Q: What is the starting design, and how does it sit on its target?

A: It is a nanobody against the IS66 family insertion sequence element accessory protein TnpB from Cytophagales, possibly a single domain of it.

Target: MFGLSQRQQFFLFSQAVDMRKGFDGLSGIVQQQMGRDVCSGDVYIFLGKRLDRMKLLVWESSGFVLYYKRLEAGTFKLPKVQDHSISLTYSELSLLLEGLEVEVKYRRKRYSKTFEKV

Starting nanobody: EVQLVESGGGLVQAGGSLRLSCAASGSTSIALFMRWYRQAPGKQRELVASIYSNGNTYYVDSVKGRFTISRDNAENTLYLQMNSLKPEDTAVYYCWDLPSSGSLREYWGQGTQVTVSS

In silico complex, binder last:
């Protein structure tokens, strides 16, 4: 898991975003669309439109940190929820990410079996 | 398609107990986590408790030590044991599920009323 703690709250934005957005663009989403305090120390999570990229925005001490993960194969799944975001505990985030990685591992296994049948 | 049906609500005196049940039908997937939410009149829906696929649990501070979330994996049934009930626990209680298979879509029950009289 990223160097994150169980004392933080995690909010996954319910819409995919353009991954060219940086600190200012993502901070705008937190404030204007999620209605939350971007400097609270809570972690705000965004998936890219192709669902192969994730950004995590968090205020730490005197500055923002942006964690960025790119899948080399497969995609994240964007949960379909009614609200603008889904609140997750640290454990729930780990389980959600584990579920997405299971799909990636399964696709790689299928690809390997296909080559072996040649 | 998942359907969630709550039961066990009702009118109870302060200090009493109730056990809520949530039967999940139509799901064969591994649930990442399941939750109980509640909504008091005129207030926003709030998280009460979560139970994760690994058996770990989470409780909001106002119910810790009084409420116990559990589930029967074989029966796809979620429970909330509510002890030492207080008038401020009066709300409609909702079951929530986020199945990991398919579209990763949240499902809500229709809710069951819990009323705690003083």
């Amino acid at each position: 898991m990223f160097g994150l703690s169980q004392r933080q709250q995690f909010f996954l934005f319910s819409q995919a975003v353009d991954m060219r957005k940086g600190f200012d663009g993502l901070s705008g989403i937190v404030q204007q669309q999620m209605g939350r305090d971007v400097c609270s120390g809570d972690v705000y999570i965004f998936l890219g439109k192709r669902l192969d990229r994730m950004k995590l925005l968090v205020w730490e001490s005197s500055g923002f940190v942006l964690y960025y993960k790119r899948l080399e194969a497969g995609t994240f799944k964007l949960p379909k929820v009614q609200d603008h975001s889904i609140s997750l505990t640290y454990s729930e985030l780990s389980l959600l990410l584990e579920g997405l990685e299971v799909e990636v591992k399964y696709r790689r296994k299928r690809y390997s079996k296909t080559f072996e049948k040649v | 398609e998942v359907q969630l049906v709550e039961s066990g609500g009702g009118l109870v005196q302060a200090g009493g107990s109730l056990r809520l049940s949530c039967a999940a039908s139509g799901s064969t997937s591994i649930a990442l986590f399941m939750r109980w939410y509640r909504q008091a009149p005129g207030k926003q829906r709030e998280l009460v408790a979560s139970i994760y696929s690994n058996g770990n649990t989470y409780y909001v501070d106002s119910v810790k030590g009084r409420f116990t979330i559990s589930r029967d994996n074989a029966e796809n049934t979620l429970y909330l044991q509510m002890n030492s009930l207080k008038p401020e626990d009066t709300a409609v209680y909702y079951c929530w599920d986020l199945p990991s298979s398919g579209s990763l879509r949240e499902y809500w029950g229709q809710g069951t009323q819990v009323t705690v009289s003083s």

All structures and binding outcomes here come from computation, not measurement. Numbering is sequential along each chain, not an antibody scheme. The nanobody's CDR1 and CDR2 meet the target's helix around Glu92, Leu95 and Leu96 and the neighboring strand. CDR3 follows the target loop from Lys77 to Gln82, making backbone hydrogen bonds. Each trial alters the incumbent, the best nanobody so far.

Q: What does Ser103Gly in CDR3 do?

A: It is predicted to be deleterious. Ser103 rests against target Lys80, and the variant has no reliable placement. Glycine removes that side chain and may loosen the loop.

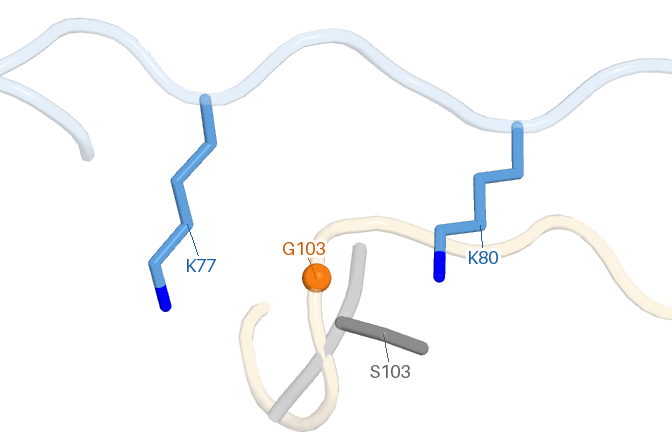
Ser103Gly overlaid on the earlier pose near target Lys77 and Lys80, with the old side chain gray, the new orange and target residues blue. Here and below, any dashes link polar atoms that lie close in one sampled model; a bond that most other predictions lack is treated as absent in the text.

Q: What about Leu32Asn with Arg35Lys, both in CDR1?

A: The pair scores below the incumbent, with no dependable pose. Leu32 touches target Leu96, while Arg35 forms a salt bridge with target Glu92 and a hydrogen bond to the target's Ser87 backbone. Asparagine is polar, and lysine may not manage both of arginine's links, so either could be responsible.

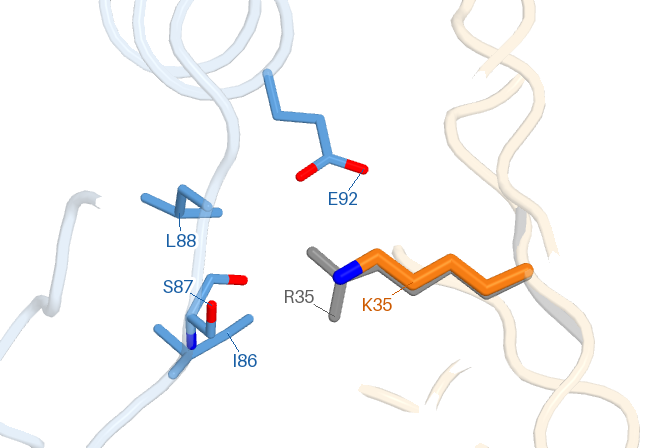
Arg35Lys overlaid on the earlier pose near target Ser87 and Glu92.

Q: And Phe33Leu with Arg35Ser, in the same loop?

A: The predicted effect is negative, and the binding mode becomes uncertain. Phe33 lies against target Leu88 and Glu92. Leucine offers less surface there, and serine cannot replace the Arg35 salt bridge, but their effects are not separated.

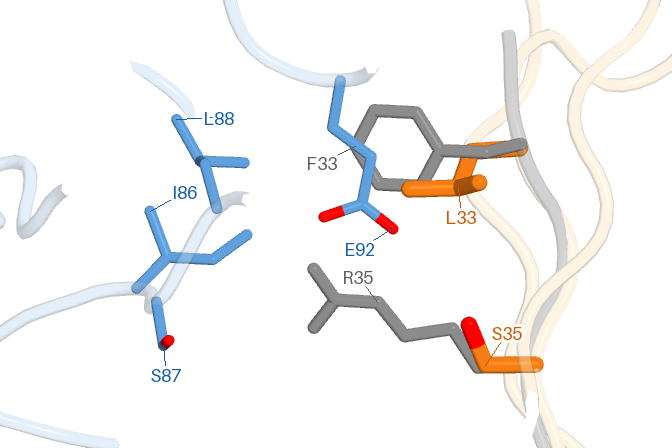
Phe33Leu and Arg35Ser overlaid on the earlier pose near target Leu88 and Glu92.

Q: How does Tyr52Thr in CDR2 fare?

A: It brings a large predicted gain and joins the incumbent. Threonine gives up tyrosine's hydrogen bond to target Thr89, keeps contact with Glu92 and Leu95, and adds Ser91, which binder Asn56 now also touches. The smaller side chain probably lets CDR2 settle against the helix.

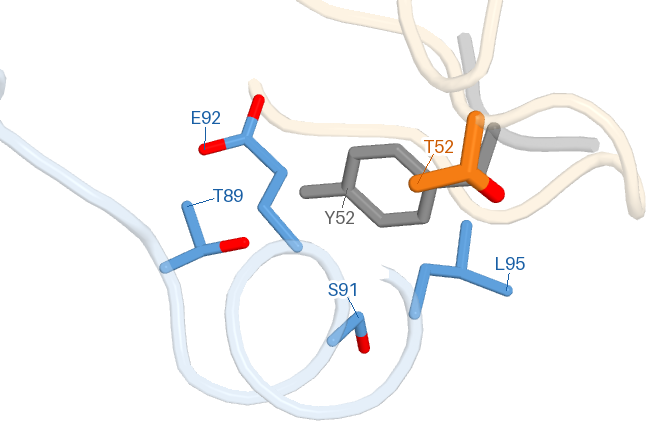
Tyr52Thr with target Thr89, Ser91, Glu92 and Leu95.

Q: What comes of Ser50Ala in CDR2 with Leu104Lys in CDR3?

A: A large predicted loss, with no trustworthy pose. Alanine cannot make Ser50's hydrogen bond to target Glu92. Leu104 nestles among target Lys77, Pro79 and Leu96, where a positive charge would plausibly be unwelcome. Either change could account for it.

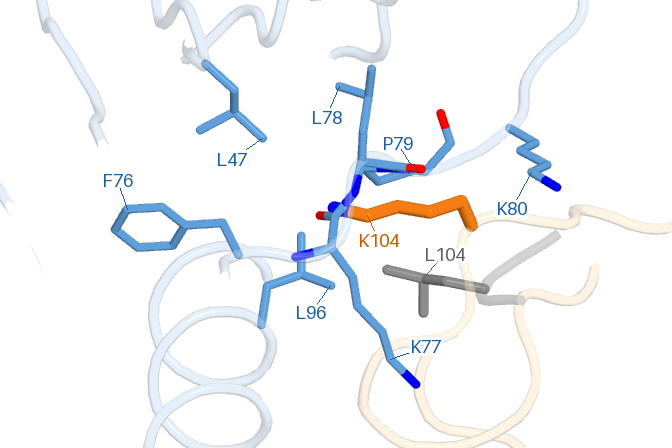
Leu104Lys overlaid on the earlier pose near target Lys77, Pro79 and Leu96.

Q: What about Trp96Gly and Glu106Arg, toward the two ends of CDR3?

A: Together they score far below the incumbent, and placement is unresolved. Binder Trp96 covers target Ile86, which glycine cannot do. Glu106 touches target Val81 and hydrogen-bonds to the backbones of Lys80 and Gln82; arginine reverses its charge beside that lysine.

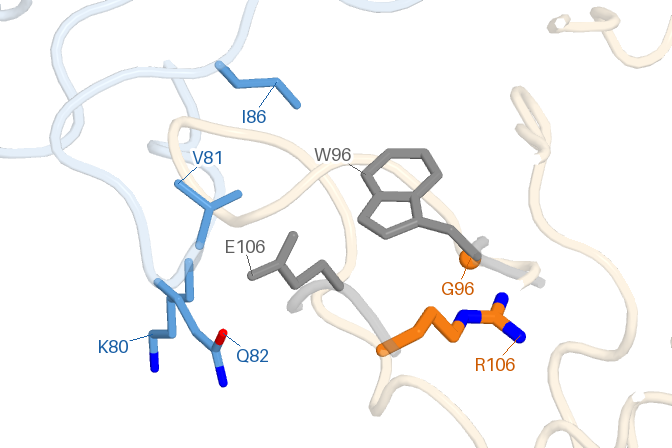
Trp96Gly and Glu106Arg overlaid on the earlier pose near target Lys80, Gln82 and Ile86.

Q: What does Leu104Trp do?

A: Its predicted effect is negative. Tryptophan keeps leucine's contacts, including the backbone hydrogen bond with target Lys80, and adds target Leu12 and Leu78. The pose shifts, and binder Ser100 gains a backbone hydrogen bond to target Lys77. The added contacts do not explain the loss, though the shift may signal an awkward fit.

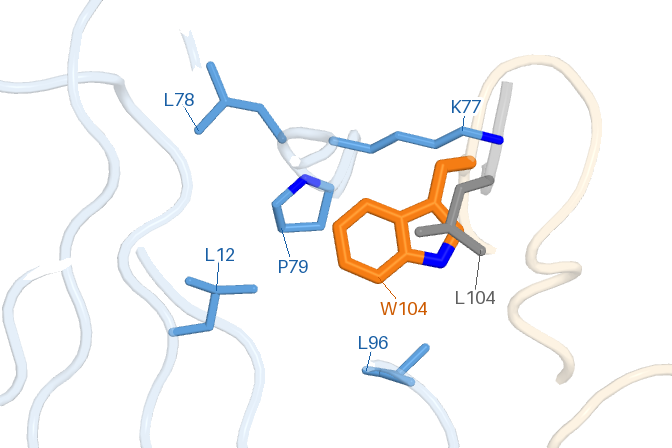
Leu104Trp with target Leu12, Lys77, Leu78, Pro79 and Leu96.

Q: How about Arg35Lys with Leu98Gly in CDR3?

A: The pair is predicted to be strongly deleterious and cannot be placed reliably. Lysine again puts Arg35's two links at risk. Leu98 has no consistent target contact, so any harm from glycine might come through loop shape.

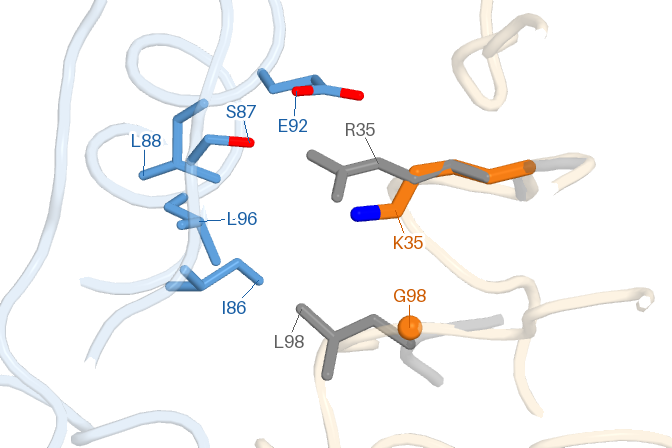
Arg35Lys and Leu98Gly overlaid on the earlier pose near target Ser87, Glu92 and Leu96.

Q: And Ser103Gly with Leu104Gly?

A: The predicted loss is large, and no clear pose emerges. Both side chains facing the target's Lys77 to Lys80 stretch disappear. Adjacent glycines could still form backbone hydrogen bonds, but probably make the loop too flexible to hold them.

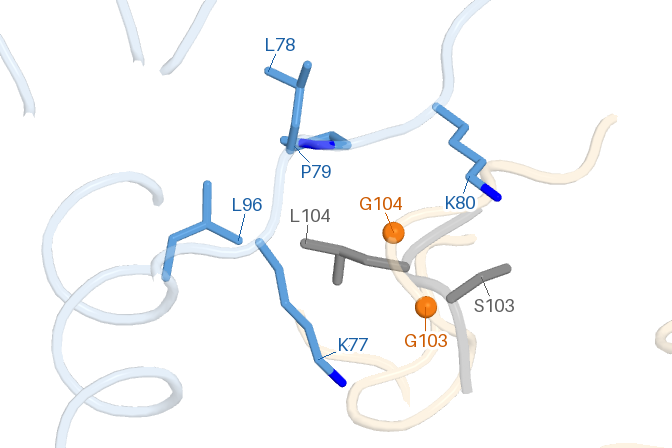
Ser103Gly and Leu104Gly overlaid on the earlier pose near target Lys77, Pro79 and Lys80.

Q: What happens with Phe33Ile and Leu104Trp?

A: They score above the incumbent, and both are carried forward. Position 33 keeps target Glu92 and trades Leu88 for Leu96. Trp104 leaves target Pro79 but reaches Leu12 and Leu100, retaining Lys77, Leu96 and its backbone bond. Binder Leu98 now meets target Leu96, while binder Arg105 nears the like-charged target Lys80. Since tryptophan alone scored below leucine, Ile33 appears to help in its presence, perhaps by letting it seat differently.

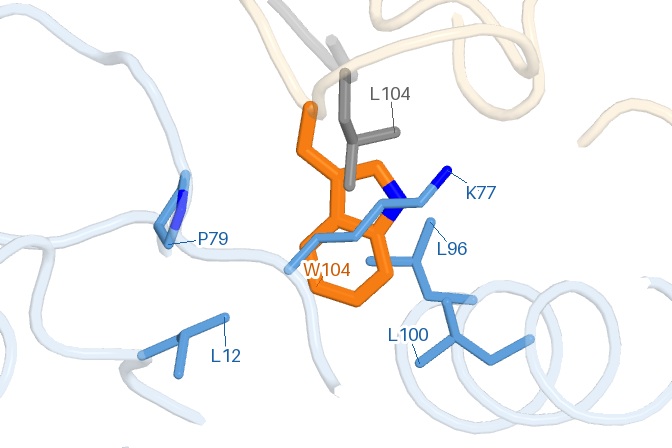
Leu104Trp with target Leu12, Lys77, Pro79, Leu96 and Leu100.

Q: What about swapping isomers, with Ile33Leu and Leu98Ile?

A: The predicted effect is strongly negative. Both positions lose target Leu96: Leu33 keeps only Glu92, and Ile98 merely grazes Ile86. Size and hydrophobicity are unchanged, so side-chain branching seems to matter at one or both sites.

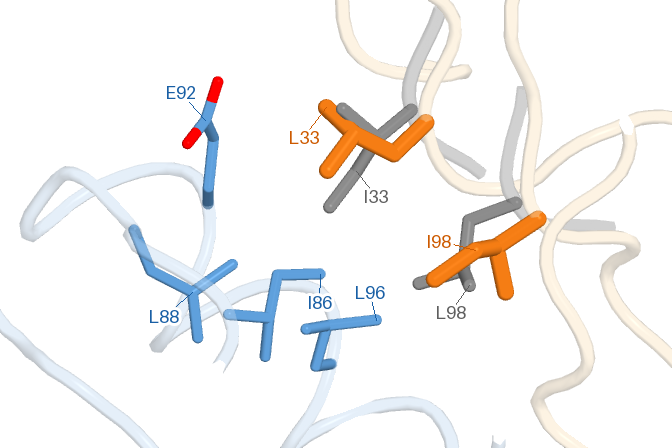
Ile33Leu and Leu98Ile with target Ile86, Glu92 and Leu96.

Q: How does Ser101Asp in CDR3 fare?

A: It scores far below the incumbent. Neither residue makes lasting contact with the target, yet binder Ile33 and Leu98 lose target Leu96, and binder Ser103 loses target Lys80. The effect looks indirect, perhaps through a reshaped loop.

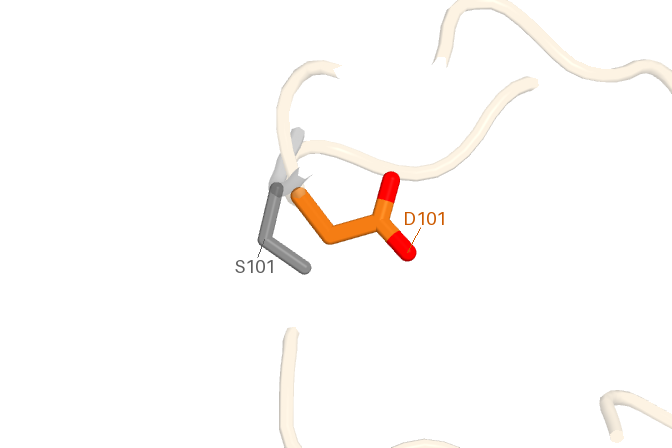
Ser101Asp, with no target residue close enough to draw.

Q: And Ser50Lys with Asn56Thr, both in CDR2?

A: That gives a large predicted loss and an uncertain pose. Lysine might seem a good partner for target Glu92, but it may be too long for the space where serine makes its hydrogen bond. Threonine could also disturb Asn56's contact with target Ser91.

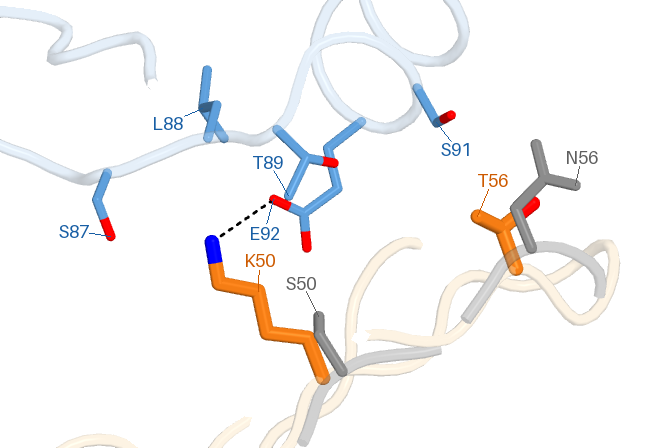
Ser50Lys and Asn56Thr with target Ser91 and Glu92.

Q: What do Arg35Ala and Tyr58Asn, in CDR1 and CDR2, do?

A: They are predicted to be strongly deleterious, leaving no settled binding mode. Alanine can make neither of Arg35's polar links, and asparagine lacks the ring that Tyr58 sets against target Thr89. Each Arg35 replacement so far accompanies a loss, though always alongside another substitution.

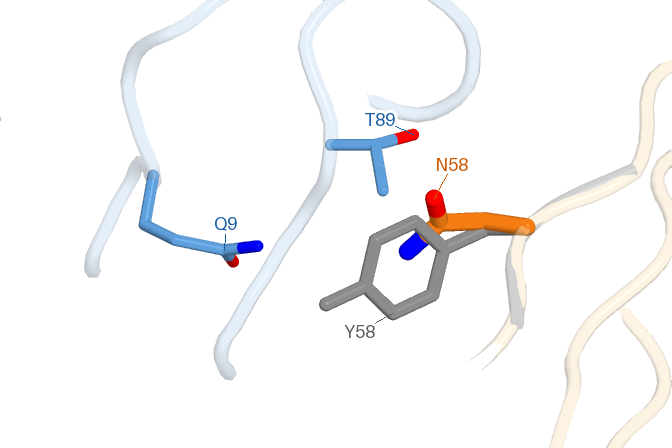
Tyr58Asn overlaid on the earlier pose near target Gln9 and Thr89.

Q: What about Trp104Leu with Arg105Val in CDR3?

A: The result is a predicted loss. Leucine regains target Pro79 but gives up Leu12 and Leu100. Valine still touches target Lys80, without the like charge, while binder Ser103 loses that contact. Any relief from repulsion apparently fails to offset the lost packing.

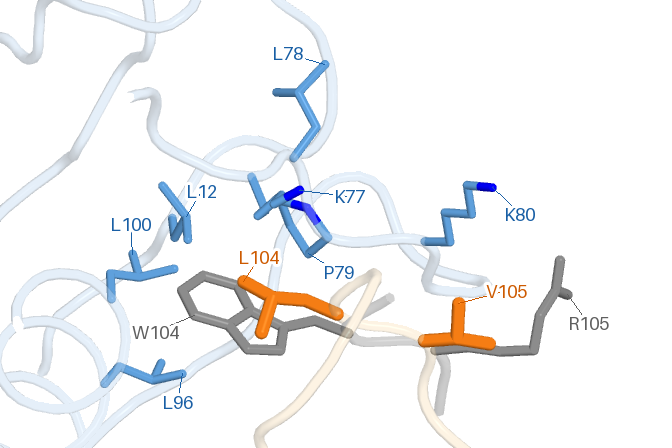
Trp104Leu and Arg105Val with target Leu12, Pro79, Lys80 and Leu100.

Q: And Leu98Phe with Ser103Glu?

A: These are predicted to be beneficial, and both enter the incumbent. Where leucine touches only target Leu96, phenylalanine also reaches Pro79, Val81 and Ile86, spanning a hydrophobic patch. Glu103 turns a simple contact with target Lys80 into a salt bridge. Binder Asn56 gains a hydrogen bond to target Ser91, and binder Pro99 meets target Leu96. This trial alone cannot divide the credit.

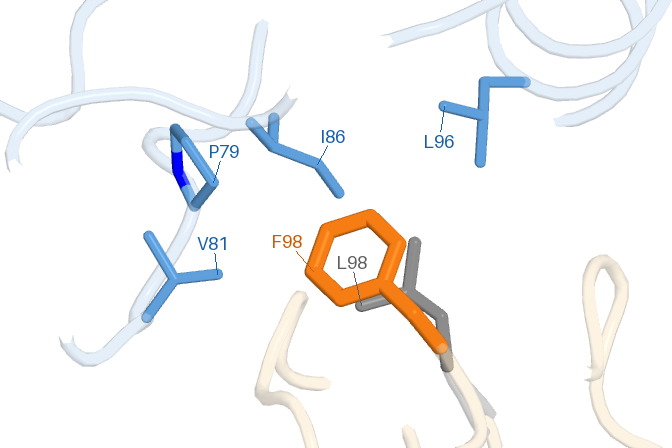
Leu98Phe with target Pro79, Val81, Ile86 and Leu96.

Q: What does Glu103Thr do?

A: It scores below the incumbent. The salt bridge disappears, and threonine only brushes target Lys80. Binder Trp104 also trades target Leu12 for Pro79. Glutamate's charge and reach probably both contribute here.

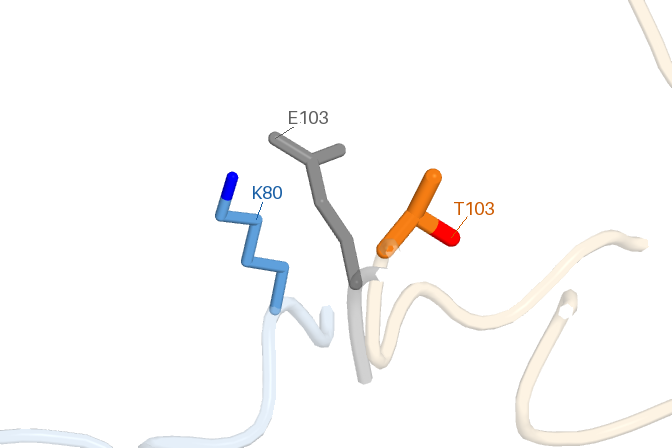
Glu103Thr with target Lys80.

Q: And Phe98Ile?

A: The predicted effect is negative. Isoleucine keeps target Ile86 but loses Pro79, Val81 and Leu96, and binder Pro99 also leaves Leu96. Hydrophobicity alone seems insufficient without the ring's breadth.

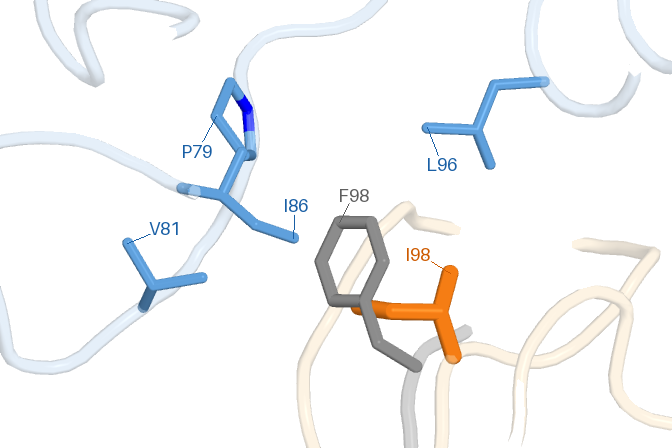
Phe98Ile with target Pro79, Val81, Ile86 and Leu96.

Q: Which design comes out best?

A: The one carrying Phe33Ile, Tyr52Thr, Leu98Phe, Ser103Glu and Leu104Trp. It scores far above the start, and its interface is predicted with confidence.

Best nanobody: EVQLVESGGGLVQAGGSLRLSCAASGSTSIALIMRWYRQAPGKQRELVASITSNGNTYYVDSVKGRFTISRDNAENTLYLQMNSLKPEDTAVYYCWDFPSSGEWREYWGQGTQVTVSS

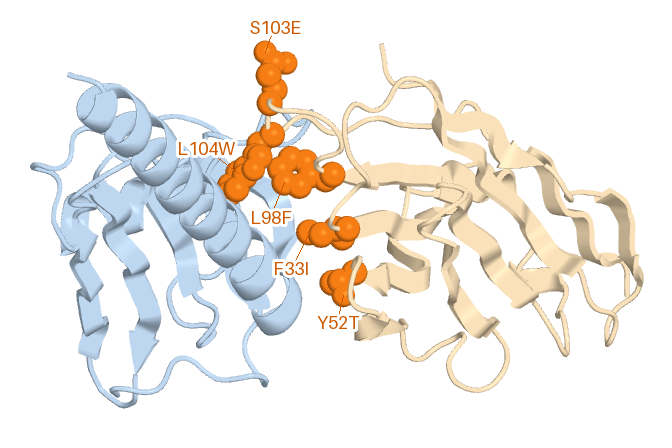
The whole final complex, with the target pale blue, the binder pale orange and the changed side chains as orange spheres.

Q: What does this target want from a binder?

A: The predictions favor hydrophobic cover around target Leu96, supplied by binder Leu32, Ile33, Phe98, Pro99 and Trp104, with binder Trp96 over target Ile86. Shape matters: position 98 does best with a broad ring, and tryptophan at 104 is favored only in the company of Ile33.

At target Glu92, they favor keeping the binder's Arg35 salt bridge and small Ser50 hydroxyl, though neither is tested alone, with compact Thr52 against the helix. Along the target loop, they favor binder Glu103 opposite Lys80 and the backbone hydrogen bonds of binder residues 102, 104 and 106.

They disfavor glycine at binder position 103, aspartate at 101 and isoleucine at 98. On evidence from paired substitutions only, they also disfavor glycine at 96, 98 or 104, and new positive charges at 50, 104 or 106.